# Side-chain edits in an antibody Fv against a Pseudomonas ImpA N-terminal domain-containing protein

Target sequence: MSEVEGLITRLQQCADGFRLGHDVEAAMTMVQLIEAAQAVIDSAAPEQRQDWEALLGLMFECQQGQNWLALADYLQYECVELLRCVGIR

Starting Fv: VH: EVQLVESGGGLVQPGGSLRLSCAASGYTISDRKMNWVRQAPGKGLEWVGMINPRIDRTRYNQKFKDRFTISVDKSKNTLYLQMNSLRAEDTAVYYCARTLRPGPLNQFDYWGQGTLVTVSS VL: DIQMTQSPSSLSASVGDRVTITCRASKTINNFLAWYQQKPGKAPKLLIYSASSLQSGVPSRFSGSGSGTDFTLTISSLQPEDFATYYCQQSRSLPLTFGQGTKVEIK

Computed backbone of the complex, before any changes:
């Protein structure tokens, strides 16, 4: 299993944690996963890095507004999509 | 080459229903978010809604909630818009449009030619 | 909903003129802004994405600038084929919203 695929699996599990109402525990895990994702994105093309920064902003707005379901969607789908694009390269 | 071709427009009476199709070619439709955008005659552009076909997740302009339904048939590489309870104000050219790339940007690199829906008694 | 206001609503200019169209968002949208060109009877065409990035195949006389709430589309030397209506679109928040359009006419 590639390091990126392992990260993707953990992001999806973190999103499930938010959907199940384990928002404090999921939020703590999310910080670690975002740091790991950042390391992958740091070697990506400039537009992918820009998209990542935009996505972080959207997710932090969700966290501040306690919109945990929208945050889970970003983790499970947009984050995963971006990481898969970088991993293919 | 990516192409989007809408069909299914026509004349319908108020209260009627109509289903629009958008046939995609040159890419796999589940690889991108897909959108419906409409334009009333002589007016500007109005976003109707979108679908992420990979996860079958739809989002709608709340103006159309409960009347319009977006779906994708992956085996036919085709996007649909089901419109119910149509009103004169729904008269417009309806475009399908593809997101530029995966991710959060939601800006559209390819548009179909549009299909005209006329709601008139 | 984020409202997008374009200025001017229409303009007339001569071939070779520098044309500037502005778009203002009612809330910050960072760089989540696109510009489209629409010719009569045709679908919109993407010109600029992410506020300032030129779409492939679009002439370099088109450029976009701005961030936050105030954005500008510039045509550095207007050509006859640039007669069209131009729309900005924000994608920071749902619903996705467009400006009301700016019609550019050749004098």

The site on this ImpA N-terminal domain-containing protein is helical. It presents acidic residues (Glu47, Asp51, Glu61, Asp73, Glu78, Glu81) among nonpolar and aromatic ones (Ala54, Leu55, Leu58, Tyr74, Tyr77), along with Arg19 and Arg84.

Antibody residues are marked VH or VL and numbered sequentially along each chain. Each variant is made from, and compared with, the best design so far, called the reference. All structures and changes in binding are predictions, not measurements.

## VH Pro102→His

VH Pro102, in CDR-H3, packs against target Cys85. Relative to the starting design, histidine makes the Fv a far poorer predicted binder. No reliable pose emerges, so the cause is uncertain, but the loop may need proline's compact, rigid ring.

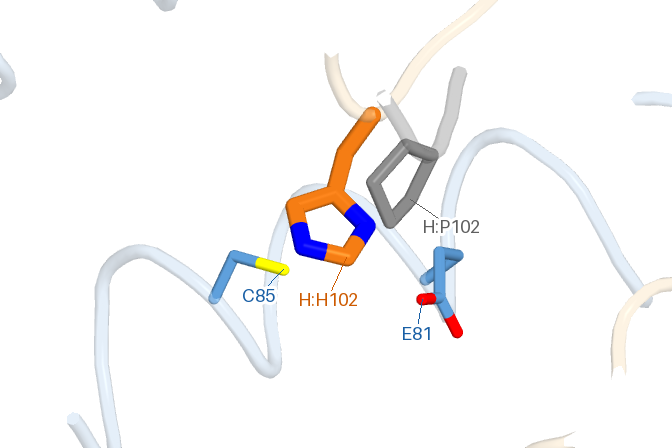
VH Pro102→His near target Glu81 and Cys85, with the old side chain gray, the new one orange and target residues blue. Each close-up shows one of several predicted models, with close polar atoms joined by dashes; the description keeps to bonds found in a majority of the models.

## VH Asn52→Arg

VH Asn52, in CDR-H2, hydrogen-bonds to target Glu81. Following the edit, the modelled complex is far more stable, and this variant becomes the reference.

The arginine forms a salt bridge with target Glu78 and packs against Asp73 and Tyr77. The pose shifts, bringing VH Lys33 and VH Arg54 onto target Tyr77 in place of VH Ile55. A long cationic side chain probably suits this patch because it can lie along the aromatic ring while reaching a carboxylate.

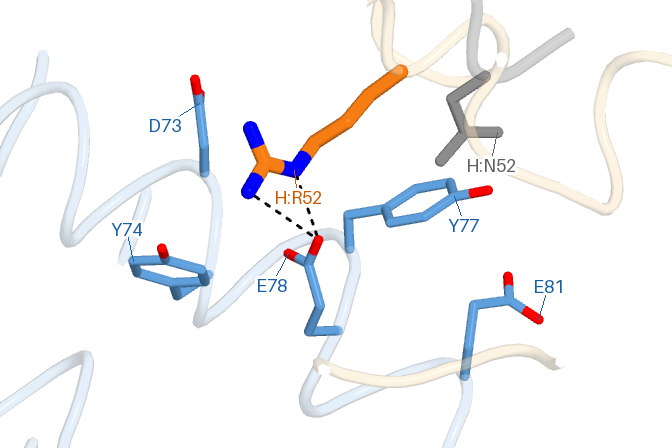
VH Asn52→Arg with target Asp73, Tyr74, Tyr77, Glu78 and Glu81.

## VH Leu100→Lys

VH Leu100, in CDR-H3, has no lasting contact with the target. Judged against the reference, the lysine variant's predicted hold is looser. Lysine makes no lasting contact either, while VH Lys33 and VH Arg54 leave target Tyr77. The effect looks indirect, perhaps because leucine helps support the loop.

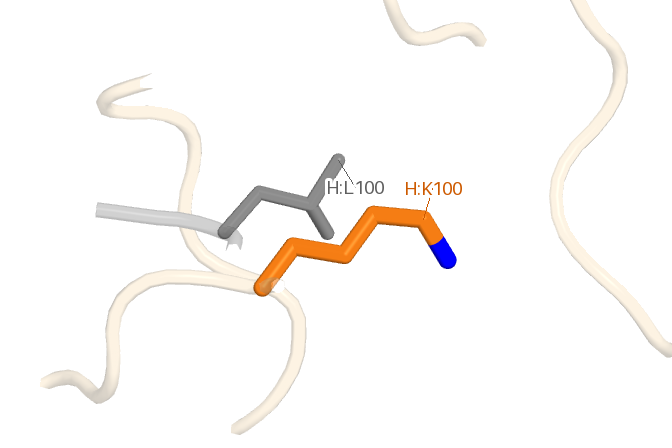
VH Leu100→Lys, with no target residue near enough to draw.

## VL Phe32→Leu

VL Phe32, in CDR-L1, rests on target Ala54 and Leu58. With leucine, the Fv is predicted to bind about as well as the reference, which stays. The smaller side chain only grazes Ala54, suggesting that full coverage by the ring is dispensable.

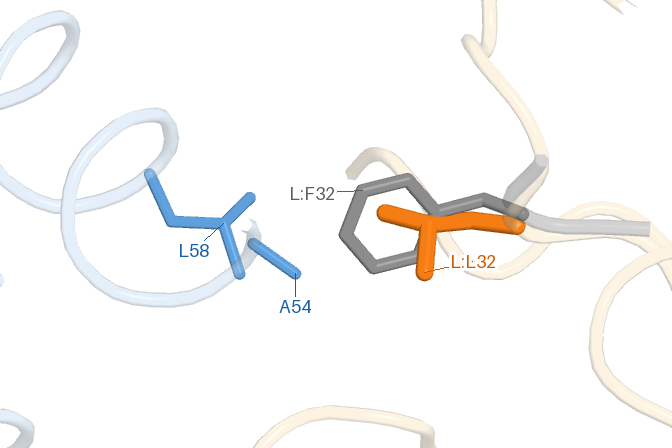
VL Phe32→Leu beside target Ala54 and Leu58.

## VH Gln107→Ile

VH Gln107, in CDR-H3, does not consistently reach the target. After the edit, the computed complex is about equally stable, and the reference stands. Isoleucine also stays clear. VH Lys33 loses its salt bridge to target Glu78 while VH Arg52 gains one to Glu81, changes that may offset each other.

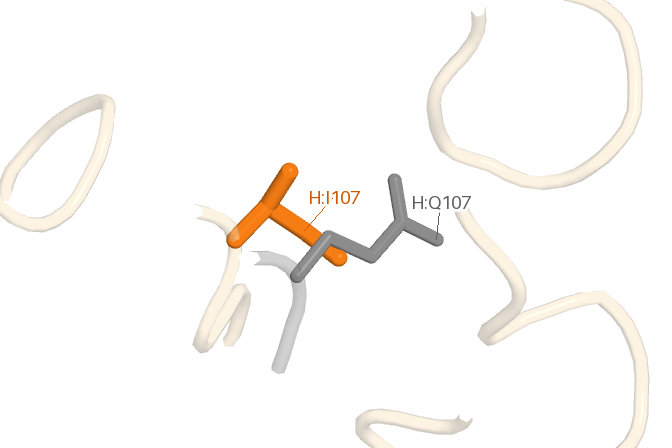
VH Gln107→Ile, with no target residue close enough to show.

## VH Arg52→Lys

VH Arg52 packs against target Asp73 and Tyr77 and pairs with Glu78. The lysine variant's predicted hold is neither clearly firmer nor looser, so arginine remains. Lysine gives up the Asp73 packing but keeps Tyr77 and the Glu78 salt bridge. Length and positive charge, which asparagine lacks, appear to matter more than the guanidinium group itself.

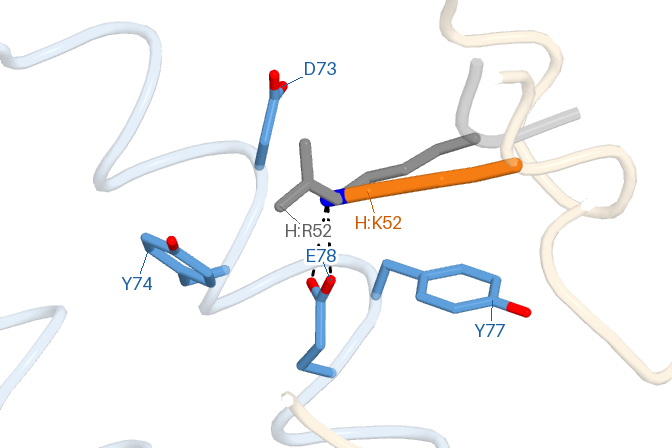
VH Arg52→Lys with target Asp73, Tyr74, Tyr77 and Glu78.

## VH Pro104→Asp

VH Pro104, in CDR-H3, sits against target Asp51 and Leu55. Relative to the reference, aspartate makes the Fv a much poorer predicted binder. The model settles on no dependable pose. Plausibly, the edit both loosens the loop and forces a carboxylate into an acidic, partly nonpolar neighborhood.

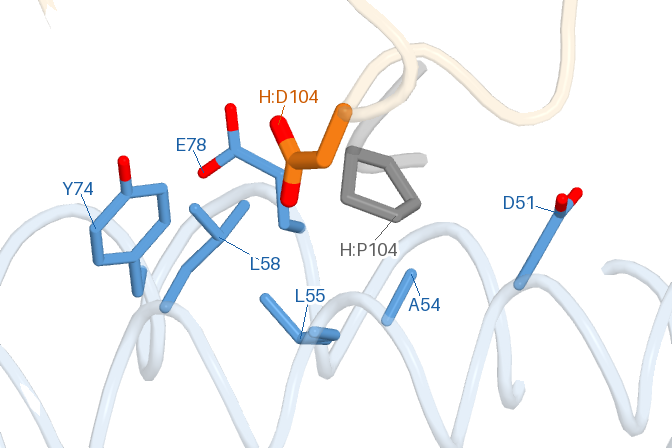
VH Pro104→Asp laid onto the earlier pose, among target Asp51, Ala54, Leu55, Leu58, Tyr74 and Glu78.

## VH Arg101→Lys

VH Arg101, in CDR-H3, packs against target Glu47 and forms salt bridges with Glu47 and Asp51. Following the edit, the modelled complex is about as stable, and the reference is unchanged. Lysine loses the packing but retains the salt bridges, so charge is probably the main contribution here.

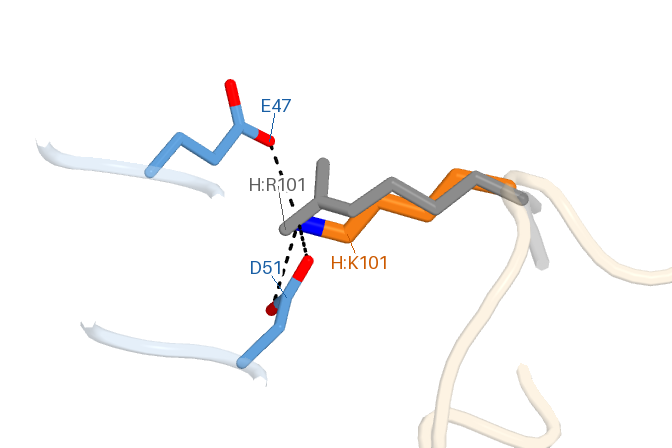
VH Arg101→Lys facing target Glu47 and Asp51.

## VH Gly103→Ala

VH Gly103, between the CDR-H3 prolines, only brushes target Glu78 in the reference. The alanine variant's predicted hold is far looser. The Fv takes a different pose, with the alanine backbone hydrogen-bonded to target Asp51. The turn may require backbone angles that favor glycine, or lack room for a methyl group.

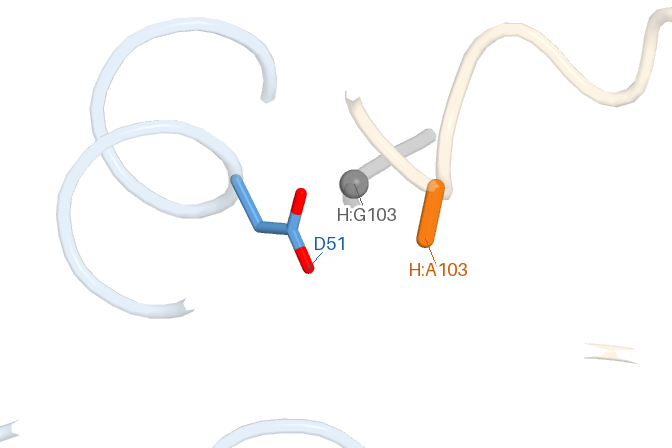
VH Gly103→Ala near target Asp51, with the old binder laid onto the new pose.

## VL Tyr49→Gln

VL Tyr49, a framework residue, hydrogen-bonds to target Glu47. Glutamine makes the Fv a poorer predicted binder than the reference. It scarcely reaches Glu47, and CDR-H2 loses packing against target Asp73 and Gln76. Tyrosine's reach and rigidity may help seat the Fv. The hydrogen bond alone is an incomplete explanation, since VH Arg101→Lys also loses it without evident cost.

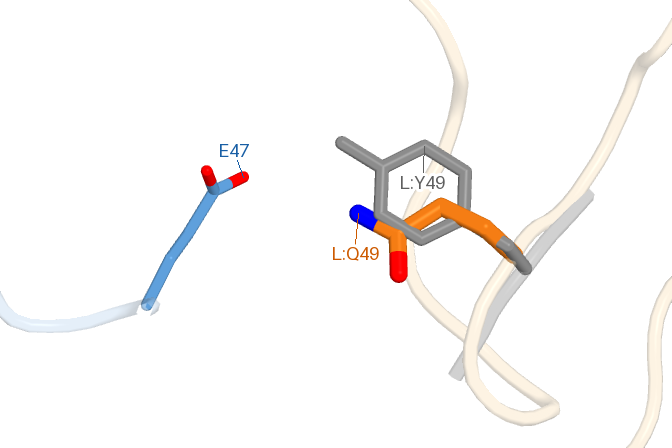
VL Tyr49→Gln beside target Glu47.

## VH Arg57→Thr

VH Arg57, in CDR-H2, packs against and forms a salt bridge with target Asp73, but lies near the like charge of target Arg19. With threonine, the computed complex is about equally stable, and arginine is kept. Threonine makes only glancing contact with Asp73. Relief from repulsion may balance the lost salt bridge.

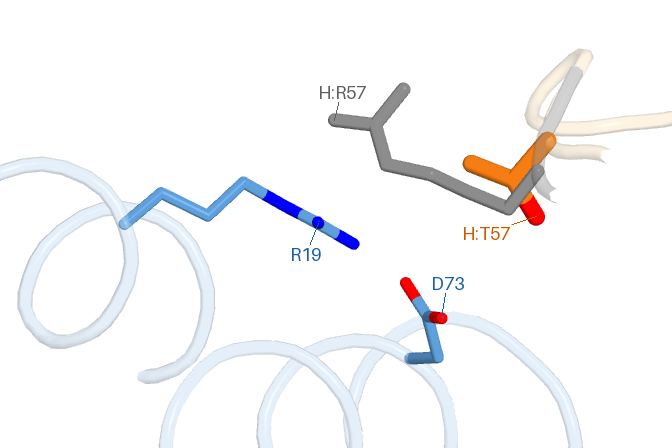
VH Arg57→Thr with target Arg19 and Asp73.

## VL Arg92→Asn

VL Arg92, in CDR-L3, forms a salt bridge with target Glu61. Judged against the reference, the asparagine variant's predicted hold is much looser. The short, neutral amide merely skims target Leu58 and Glu61, and some CDR-H2 packing is lost too. The ion pair probably anchors the light chain's side of the interface.

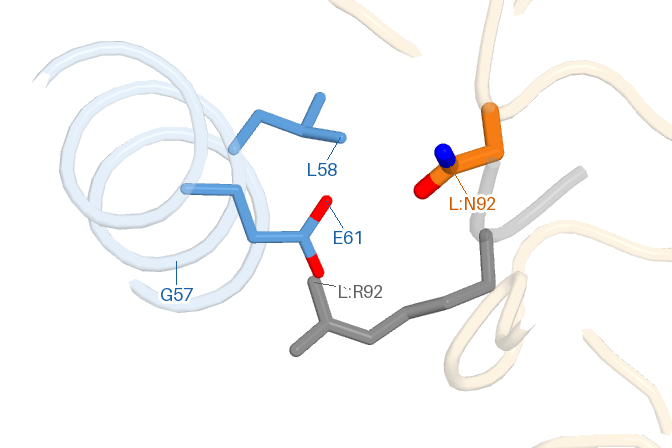
VL Arg92→Asn near target Gly57, Leu58 and Glu61.

## VL Leu94→Pro

VL Leu94, in CDR-L3, makes no persistent target contact. Proline makes the Fv a better predicted binder, and this variant becomes the reference.

Proline does not engage the target either, but nearby VL Arg92 now packs against target Leu58, and VH Ile55 moves from target Asp73 to Tyr77. Similar contacts appear with VH Arg101→Lys without a gain, so they do not explain the result alone. Proline may stiffen CDR-L3 in a favorable shape.

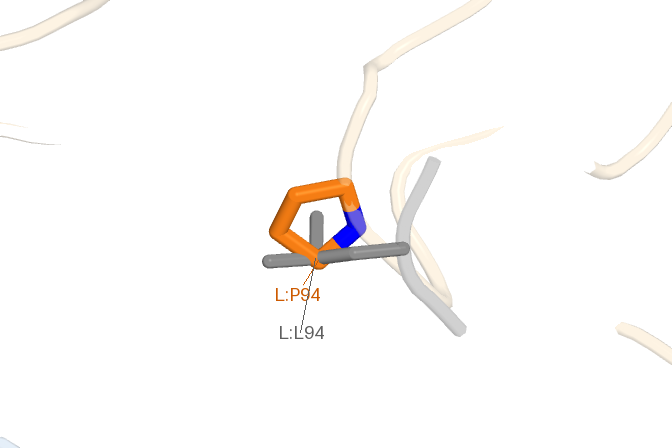
VL Leu94→Pro, with no target residue near enough to draw.

## VH Arg57→Leu

In the current reference, VH Arg57 pairs with target Asp73 and lies against Arg19. Following the change to leucine, the modelled complex is far less stable.

Leucine packs against target Tyr77 and the pose shifts. VH Lys33 and VH Arg54 leave that ring, and VH Arg52 trades its salt bridge with target Asp73 for one with Glu81. Since threonine is tolerated, albeit in the earlier reference, lost charge is unlikely to be the whole cause. Leucine may compete for Tyr77 and displace its neighbors.

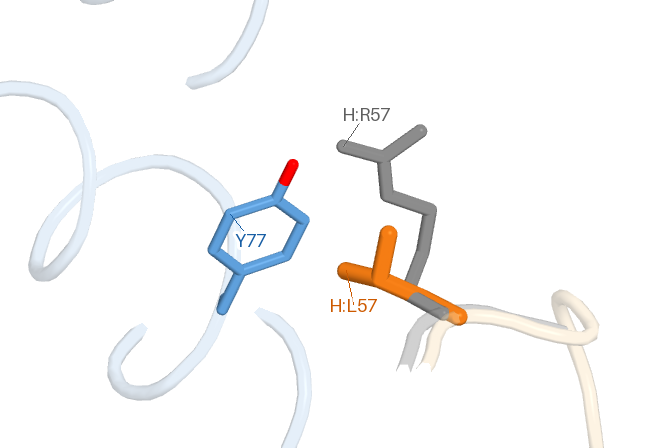
VH Arg57→Leu beside target Tyr77, with the old binder laid onto the new pose.

## VL Leu96→Phe

VL Leu96, in CDR-L3, has no sustained target contact. The phenylalanine variant's predicted hold is about the same, and leucine stays. The ring also remains off the target, and the Fv appears to accommodate its bulk.

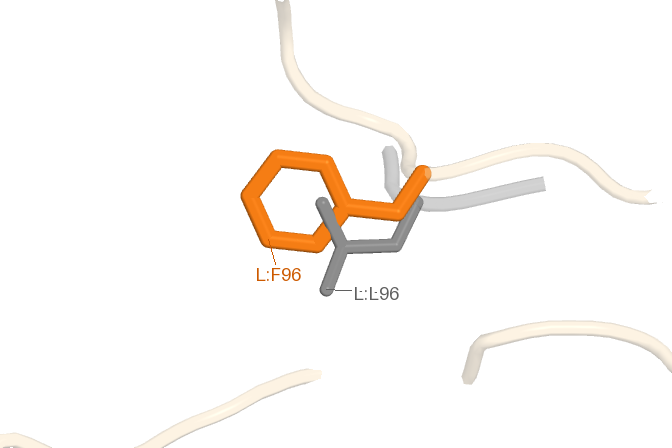
VL Leu96→Phe, with no target residue close enough to show.

## The resulting Fv

The best design carries VH Asn52→Arg and VL Leu94→Pro. It is predicted to bind far better than the starting Fv, with a confidently modelled interface.

Final Fv: VH: EVQLVESGGGLVQPGGSLRLSCAASGYTISDRKMNWVRQAPGKGLEWVGMIRPRIDRTRYNQKFKDRFTISVDKSKNTLYLQMNSLRAEDTAVYYCARTLRPGPLNQFDYWGQGTLVTVSS VL: DIQMTQSPSSLSASVGDRVTITCRASKTINNFLAWYQQKPGKAPKLLIYSASSLQSGVPSRFSGSGSGTDFTLTISSLQPEDFATYYCQQSRSPPLTFGQGTKVEIK

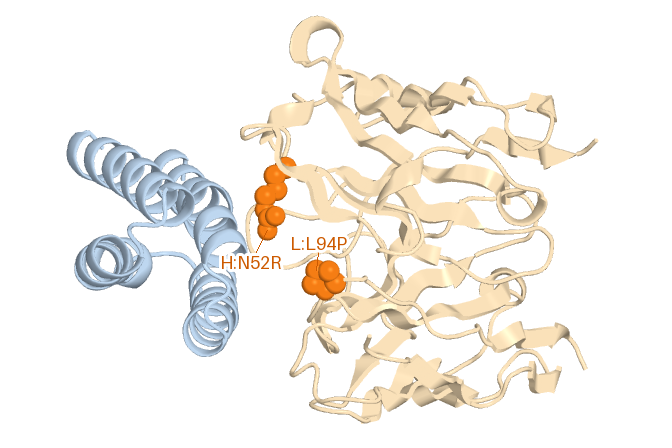
The whole final complex, with the target pale blue, the Fv pale orange and side chains that differ from the start as orange spheres.

## What the target asks of a binder

The predictions favor long, positive side chains facing the target's carboxylates. Arginine or lysine serves at VH 52, against target Tyr77 and Glu78, and at VH 101, against Glu47 and Asp51. At VL 92, facing target Glu61, arginine is strongly preferred to asparagine. VH Lys33 and VH Arg54 add salt bridges to target Glu78 and Glu81, and join VH Ile55 around Tyr77, though none is varied here.

Loop shape appears to matter as well. The predictions favor keeping Pro-Gly-Pro at VH 102–104, with leucine at VH 100, proline at VL 94 and tyrosine at VL 49. There is more latitude at VL 32, VL 96 and VH 107, and VH 57 accepts threonine.

They disfavor histidine, alanine and aspartate at VH 102, 103 and 104 respectively, leucine at VH 57, and glutamine at VL 49. Even on this acidic surface, positive charge is predicted to need careful placement: lysine at VH 100 finds no steady partner and weakens the modelled complex.